Engineer: A tyrosine on a helix stands out at this site, with a nanobody's phenylalanine and proline both resting against it. It belongs to our target, a DUF6966 domain-containing protein from Vibrio.

Target sequence: MKNISSIVSEMIELLETYGYFDWAKALKSNVSYMSDSPTEAKSRIVSMYGGMGSLNDIVLHQNGVPNLKDNLRFSELRSELYNICIK

Starting nanobody: QVQLQESGGGLVQAGGSLRLSCAASGGTDNIYIMAWFRQAPGKAREFAAGIFVKIGITDYEDSVKGRFTISRDNAKNTMYLQMNSLKPEDTAVYYCAALARDTDPTFPPGMLLPYWGKGTQVTVSS

Predicted structure:
């Protein structure tokens, strides 16, 4: 089973590389609950997924051009994180 | 669900050419990115070439630039990879990948999800 911390760490690295610092900070904050309150951490992470303007909508762009490789990787991590958190 | 089917792989001598095809079906209006990855024996799967479908921006890994060309037939929802001047180092399983809006009800609406084909073998003999 993949570790939530490793998934989130890779997602944070991608978000920070592309300048999505508020999203990276939110993930850091929510995952920090994992050791003391895993249920709350997962619930907070799941709440980041939703409609427009949510984690779902992020496309990683650099200088107005999306990165194809990194967007595919980020999408894999995003879907895996969701699956772990809703279980 | 987006489904991807690769074809066109095979055995070719170094210096030769192959054209790979990736036919997409199921929700193809929601595809944002299509790409080719490859996995050589004992190595991690790596990006080779890709296209942002709606605006036509392409990108290539340095090792294939100038030799590989990505193109798309919009009427057939099919992406192609023309591979010229093939080298033994290009030997790999080539995978088609897509990034598309979520049509899977187990995910939140509108989520961008990755889809993968089963792969096609390319073998370049010296």
């Amino acid at each position: 089973m993949k570790n939530i911390s490793s998934i989130v760490s890779e997602m944070i690295e991608l978000l920070e590389t592309y300048g999505y610092f508020d999203w990276a900070k939110a993930l850091k904050s929510n995952v920090s609950y994992m050791s003391d309150s895993p249920t709350e951490a997962k619930s907070r992470i799941v709440s980041m997924y939703g409609g427009m303007g949510s984690l779902n909508d992020i496309v990683l762009h650099q200088n107005g051009v999306p990165n194809l490789k990194d967007n595919l990787r980020f999408s894999e991590l995003r879907s895996e994180l969701y699956n772990i958190c809703i279980k | 669900q987006v489904q991807l089917q690769e074809s066109g792989g095979g055995l070719v001598q170094a210096g030769g050419s192959l054209r790979l095809s990736c036919a997409a079906s199921g929700g193809t209006d929601n595809i944002y990115i299509m790409a080719w990855f490859r996995q050589a024996p004992g190595k991690a799967r790596e990006f080779a070439a890709g296209i942002f479908v709606k605006i036509g921006i392409t990108d290539y890994e340095d090792s294939v630039k100038g030799r590989f060309t990505i193109s798309r037939d919009n009427a057939k929802n099919t992406m192609y990879l023309q591979m010229n001047s093939l080298k033994p180092e290009d030997t790999a399983v080539y995978y088609c990948a897509a990034l598309a809006r979520d049509t899977d009800p187990t995910f939140p609406p509108g989520m961008l999800l990755p889809y993968w084909g089963k792969g096609t073998q390319v073998t370049v003999s010296s």

How do they meet?

Analyst: All structures and binding effects here are computed, and none of these nanobodies has been made or assayed. Numbering runs sequentially along each chain, without an antibody scheme. That tyrosine is Tyr82, and the binder's CDR3 loop covers it along with target Tyr49, Asn56, Ser75 and Arg78. CDR1, CDR2 and the framework meet the patch around target Leu68 and Leu72.

Engineer: What do the binder substitutions M111I and P114V do in CDR3?

Analyst: Met111 starts against target Tyr49, Asn56, Arg78 and Ser79, and Pro114 against Ser75 and Glu76. Predicted affinity increases, so this mutant becomes the parent sequence, the baseline for further comparison. Ile111 loses target Ser79, Val114 adds Leu72, and binder Leu112 trades a backbone hydrogen bond to target Ser75 for one to Asn56. Valine meeting leucine may help, but the substitutions aren't separated.

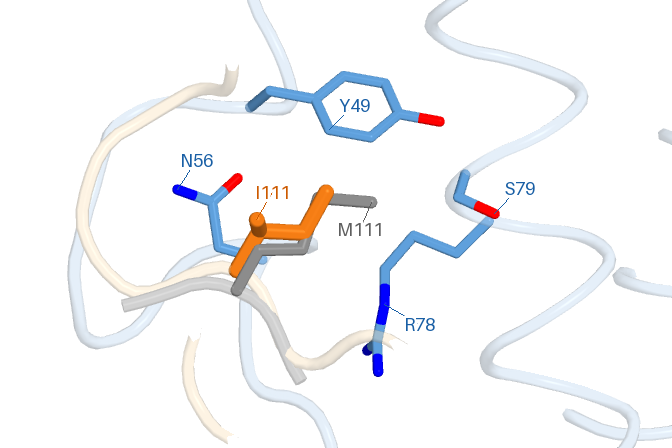
M111I beside target Tyr49, Asn56, Arg78 and Ser79, with the old side chain gray, the new one orange and target residues blue. Only one of the repeated predictions is pictured each time, with dashes for its possible hydrogen bonds; the text counts only contacts that most of the models share.

Engineer: And Y32R, in CDR1?

Analyst: Tyr32 has no lasting contact with the target. The mutant is predicted to bind more weakly and is dropped. It has no reliable placement, and the contacts don't explain the loss.

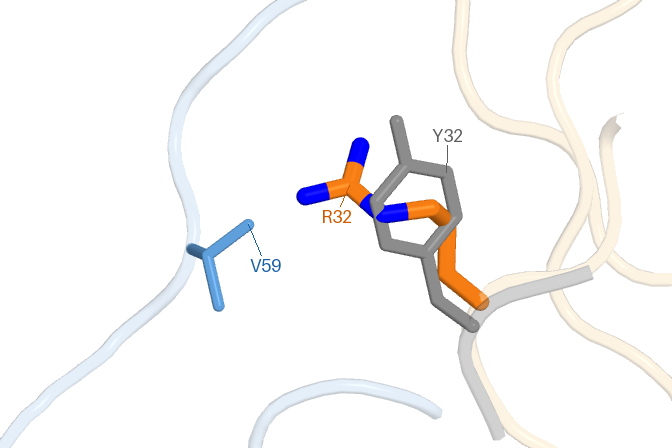
Y32R near target Val59.

Engineer: How about I33M in CDR1 with I111T?

Analyst: Ile33 lies against target Leu68 and Leu72, and Ile111 against Tyr49, Asn56 and Arg78. The pair is expected to reduce affinity, so the parent sequence stays. The new geometry is uncertain. Flexible methionine may fit the leucines less well, or threonine may be too small and polar for its spot.

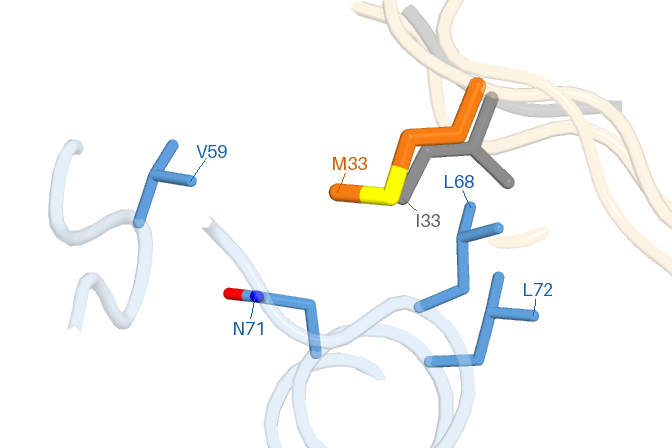
I33M among target Val59, Leu68, Asn71 and Leu72.

Engineer: What happens with I111Q and L112Q?

Analyst: Ile111 has those same partners, while Leu112 touches target Asp57 and hydrogen-bonds through its backbone to Asn56 and Arg78. Predicted affinity decreases sharply, and no dependable complex emerges. Burying two polar amides in place of hydrocarbon probably costs too much in lost hydration.

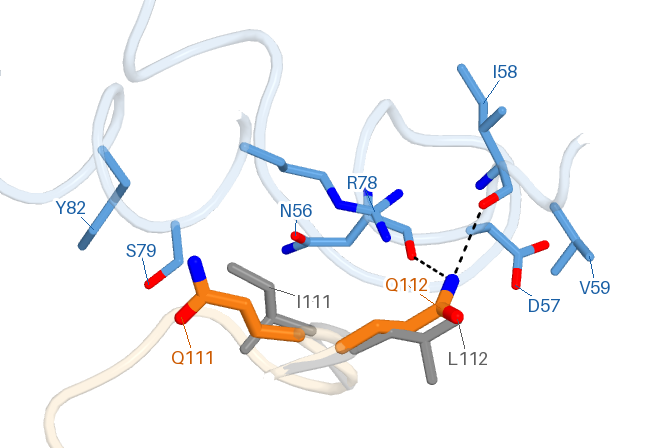
I111Q and L112Q with target residues including Asn56, Asp57, Arg78 and Tyr82.

Engineer: And L99I with T106G, both in CDR3?

Analyst: In this parent sequence, Leu99 only grazes target Asn71, Leu72 and Ser75, as Thr106 does Tyr82. By the model, the mutant is less likely to bind. Ile99 settles against target Asn71 and Leu72, and Gly106 skims Tyr82 and Ile86. Those contacts show no clear cause, though glycine could loosen the loop.

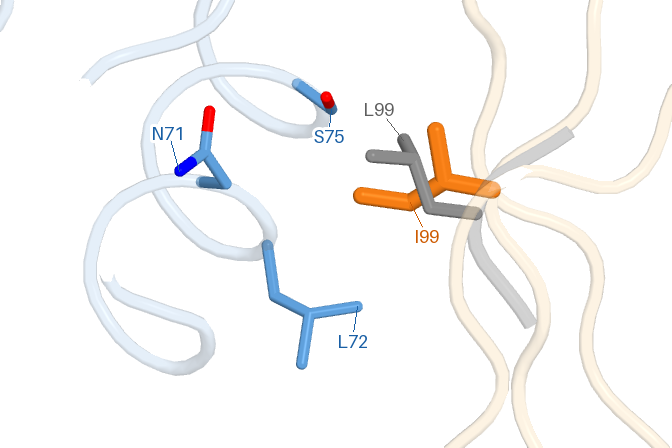
L99I beside target Asn71, Leu72 and Ser75.

Engineer: What about F52M in CDR2, together with I111M and L112T?

Analyst: Phe52 covers target Pro66, Asn67 and Leu68, while Ile111 and Leu112 still sit by target Asn56 and Arg78. This mutant is predicted to bind more tightly, and all three substitutions carry forward. Met52 keeps target Pro66 and Leu68, the restored Met111 touches Tyr49, Asn56 and Tyr82, and Thr112 hydrogen-bonds to Ser75 and Arg78. Binder Arg101 loses its salt bridge to target Asp57. A small hydroxyl group plausibly suits the polar serine and arginine, though no single substitution can take the credit.

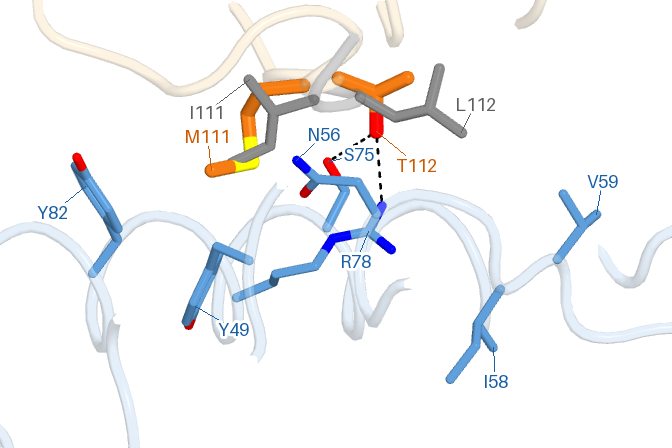
I111M and L112T with target residues including Tyr49, Asn56, Ser75, Arg78 and Tyr82.

Engineer: What does I33V do alone?

Analyst: Ile33 spans target Leu68 and Leu72. Shortening it is expected to reduce affinity greatly, and the binding geometry becomes uncertain. Valine is just one carbon smaller, which suggests that this hydrophobic patch needs isoleucine's particular reach and shape.

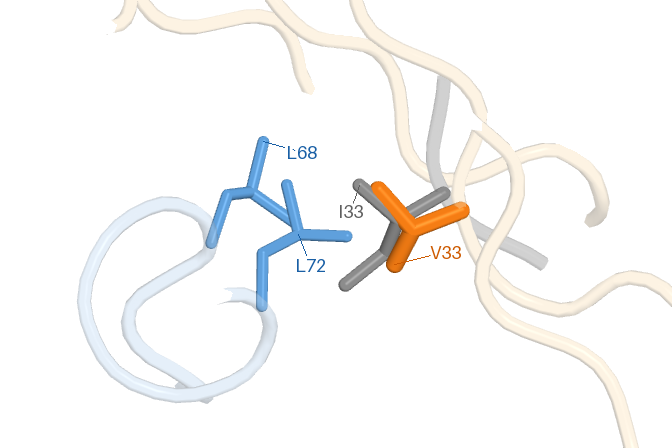
I33V beside target Leu68 and Leu72.

Engineer: And G50N in CDR2, with P108F and L113R in CDR3?

Analyst: Binder Gly50 brushes target Leu68, Pro108 rests on Tyr49 and Tyr82, and Leu113 lightly meets Ser75 and Ser79. The mutant is far less likely to bind, by the model, and cannot be placed reliably. Losing proline's rigid ring at the tyrosines could be responsible, but so could crowding at binder position 50 or the added charge.

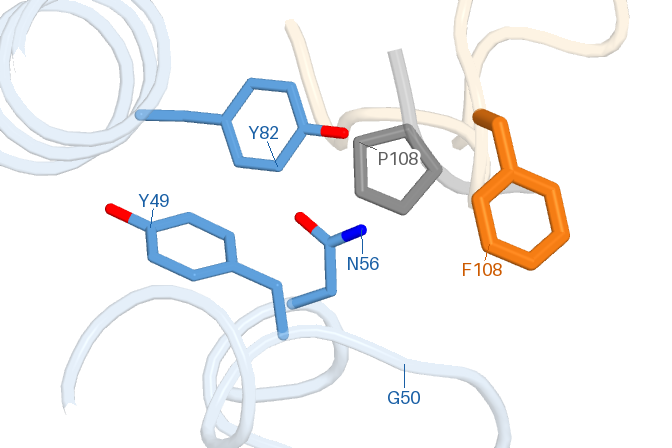
P108F among target Tyr49, Gly50, Asn56 and Tyr82.

Engineer: How do L99M, T112D and V114Q fare?

Analyst: Leu99 now contacts target Asn71 and Leu72, Thr112 bonds to Ser75 and Arg78, and Val114 touches Leu72, Ser75 and Glu76. Predicted affinity decreases steeply. The binder shifts, leaving Met99 on target Leu72 and Ser75, Asp112 just reaching Ser79, and Gln114 touching Ser79 and bonding to the Ser75 backbone. Despite new contacts from binder Tyr32, Ile33 loses target Leu68, and Phe107 loses Tyr82 and Asn83. Changing the middle of the interface seems to disturb both ends.

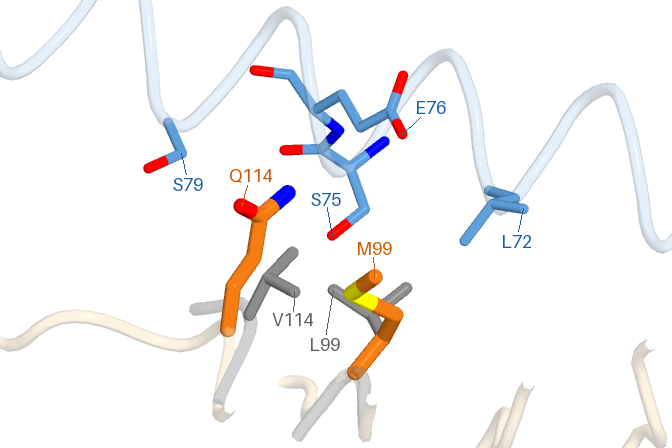
V114Q and L99M by target Leu72, Ser75, Glu76 and Ser79, with the parent overlaid on the mutant's pose.

Engineer: What about I57E in CDR2 with M111N?

Analyst: Ile57 sits at the fringe of target Val65 and Leu68, and Met111 lies against Tyr49, Asn56 and Tyr82. The mutant is predicted to bind much more weakly, with no trustworthy structure. Both substitutions put polar groups beside largely nonpolar surfaces, so either might be the cause.

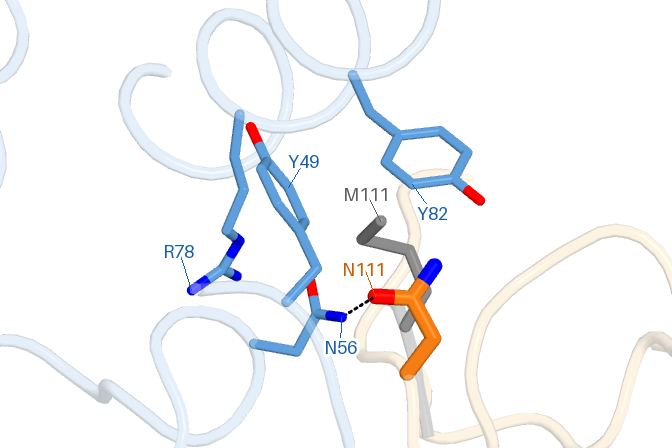
M111N among target Tyr49, Asn56, Arg78 and Tyr82.

Engineer: And G50A, T106Q and P108L?

Analyst: Binder Gly50 and Thr106 make glancing contact with target Leu68 and Tyr82 respectively, and Pro108 meets Tyr49 and Tyr82. These substitutions are expected to reduce affinity severely, and the new contacts are unresolved. Leucine is hydrophobic but may not hold the loop as proline does, although the accompanying substitutions cloud that reading.

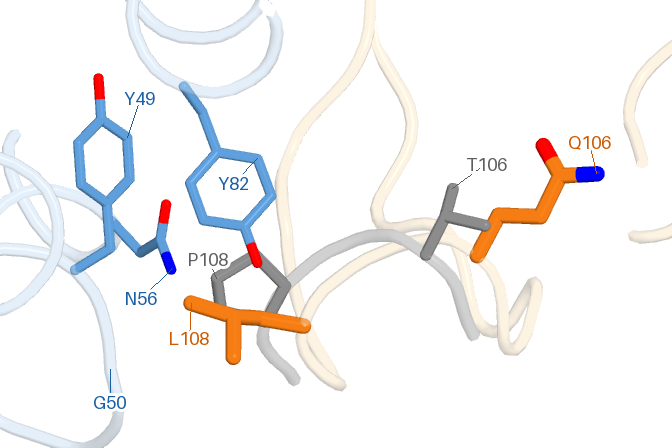
P108L and T106Q near target Tyr49, Gly50, Asn56 and Tyr82.

Engineer: What does F107Y do in CDR3?

Analyst: Phe107 leans on target Tyr82 and Asn83. Predicted affinity increases, and Tyr107 joins the parent sequence. It keeps both contacts and adds a hydrogen bond to Asn83. Nearby, binder Pro109 gains target Gly50, while Met111 loses Asn56. The likely benefit is a hydroxyl that finds a polar partner while the ring stays packed.

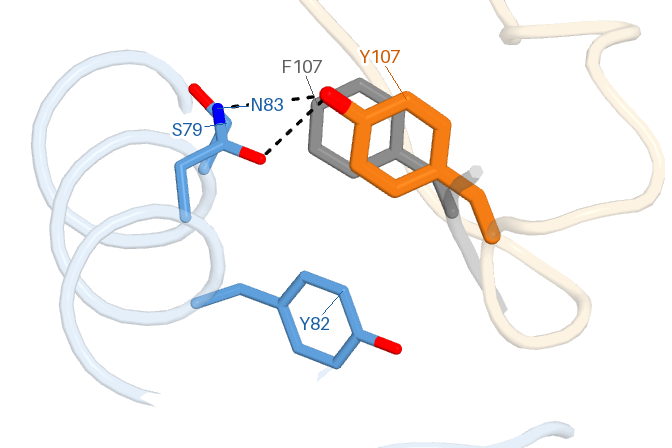
F107Y beside target Ser79, Tyr82 and Asn83.

Engineer: How about M52L with D104S, a CDR3 substitution?

Analyst: Met52 touches target Pro66 and Leu68, while Asp104 has no consistent partner on the target. The mutant is more likely to bind, by the model, and becomes the parent sequence. Leu52 keeps the same neighbors, and Ser104 also stays unengaged. Binder Leu99 gains target Ser75, while Thr112 loses its backbone bond to that serine. Leucine may fit the nonpolar patch more snugly, but the contacts don't settle it.

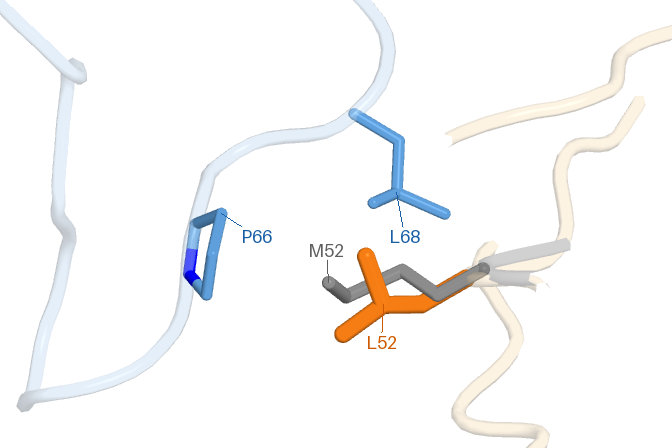
M52L beside target Pro66 and Leu68.

Engineer: And T106S?

Analyst: Thr106 only skims target Tyr82. Predicted affinity is essentially unchanged, so the parent sequence keeps threonine. Serine makes the same faint contact, suggesting that the methyl group contributes little.

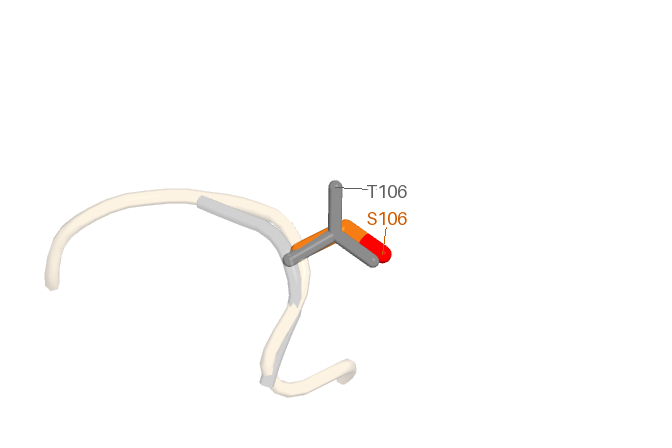
T106S, with no target residue close enough to draw.

Engineer: What happens with T106L, T112V and V114I?

Analyst: Thr106 borders target Tyr82, Thr112 hydrogen-bonds to Ser75 and Arg78, and Val114 covers Leu72, Ser75 and Glu76. This mutant is predicted to bind far more weakly. Leu106 has no stable contact, and Ile114 keeps valine's partners. Val112 touches target Asp57 and bonds to Asn56 and Arg78 through its backbone, while binder Leu99 loses target Leu72 and Ser75. The missing hydroxyl at 112 may matter, but earlier parents manage with leucine there, so crowding by Ile114 could also contribute.

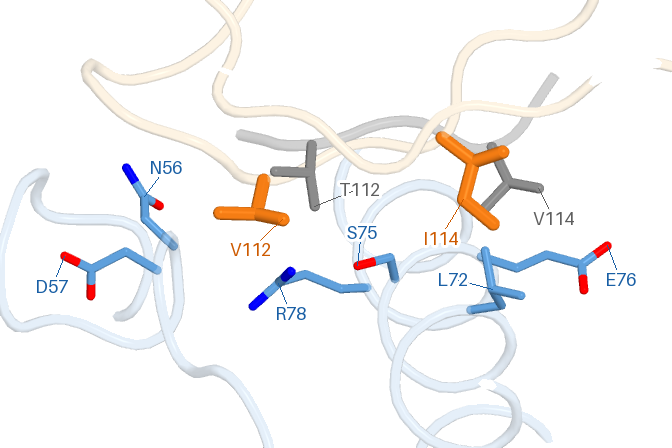
T112V and V114I with target Asn56, Asp57, Leu72, Ser75, Glu76 and Arg78.

Engineer: What does M111N do alone?

Analyst: In this comparison, Met111 contacts target Tyr49, Asn56, Ser79 and Tyr82. Predicted affinity decreases greatly. Asn111 makes a backbone bond with target Asn56 and a hydrogen bond to Asp57, the binder moves, and its Thr112 loses the bond to target Ser75. Polar bonds apparently cannot replace hydrophobic packing against the tyrosines.

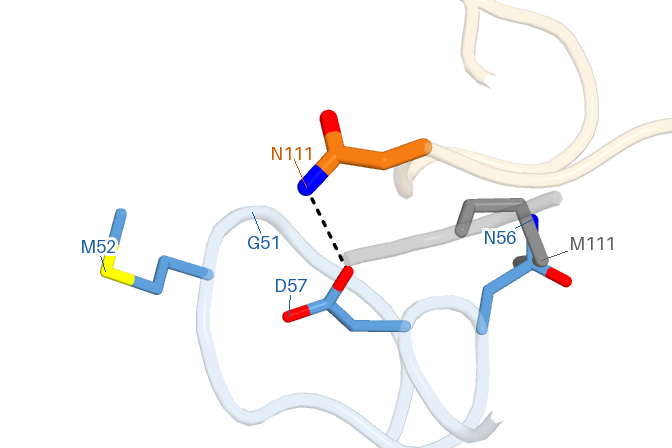
M111N by target Gly51, Met52, Asn56 and Asp57, with the parent overlaid on the mutant's pose.

Engineer: And G50S with I51M, in CDR2?

Analyst: Binder Gly50 and Ile51 both have marginal contact with target Leu68. By the model, the mutant is much less likely to bind, and its placement is unclear. Such light contacts don't explain that, though either substitution might distort CDR2.

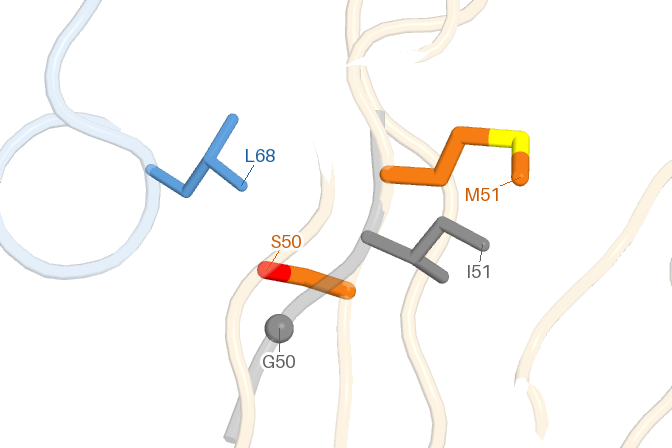
G50S and I51M near target Leu68.

Engineer: Which sequence comes out best overall?

Analyst: The one carrying F52L, D104S, F107Y, L112T and P114V. It is predicted to bind far more tightly than the starting nanobody, with a confidently modelled interface.

Final sequence: QVQLQESGGGLVQAGGSLRLSCAASGGTDNIYIMAWFRQAPGKAREFAAGILVKIGITDYEDSVKGRFTISRDNAKNTMYLQMNSLKPEDTAVYYCAALARDTSPTYPPGMTLVYWGKGTQVTVSS

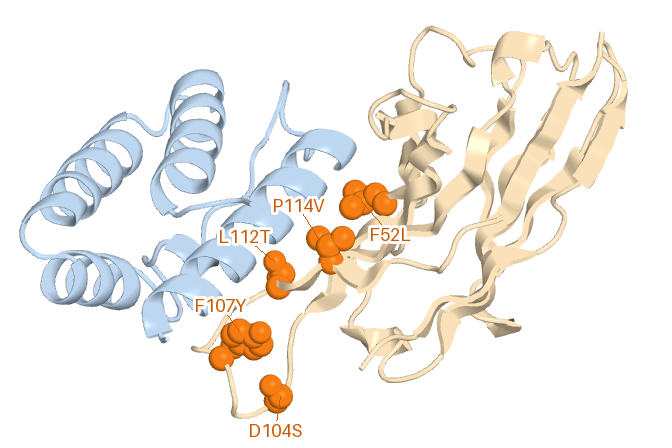
The final complex, with the target pale blue, the binder pale orange and side chains that differ from the start as orange spheres.

Engineer: So what does this target want from a binder?

Analyst: The predictions favor well-fitted hydrophobic side chains over the target stretch from Val65 to Leu72. Isoleucine at binder position 33 has the clearest support, joined by Leu52, Ile57, Leu99, Val114 and framework Phe37 and Phe47. At target Tyr49 and Tyr82, they favor binder Pro108 and a nonpolar residue at 111, methionine or isoleucine. Polar groups suit places with a partner ready: binder Tyr107 with target Asn83, Thr112 with Ser75 and Arg78, and Trp116 with Glu76.

The predictions argue against shortening binder Ile33 or making position 111 polar. They also disfavor replacing binder Gly50 or Pro108, or putting aspartate, glutamine or valine at 112, though that evidence comes only from combined substitutions.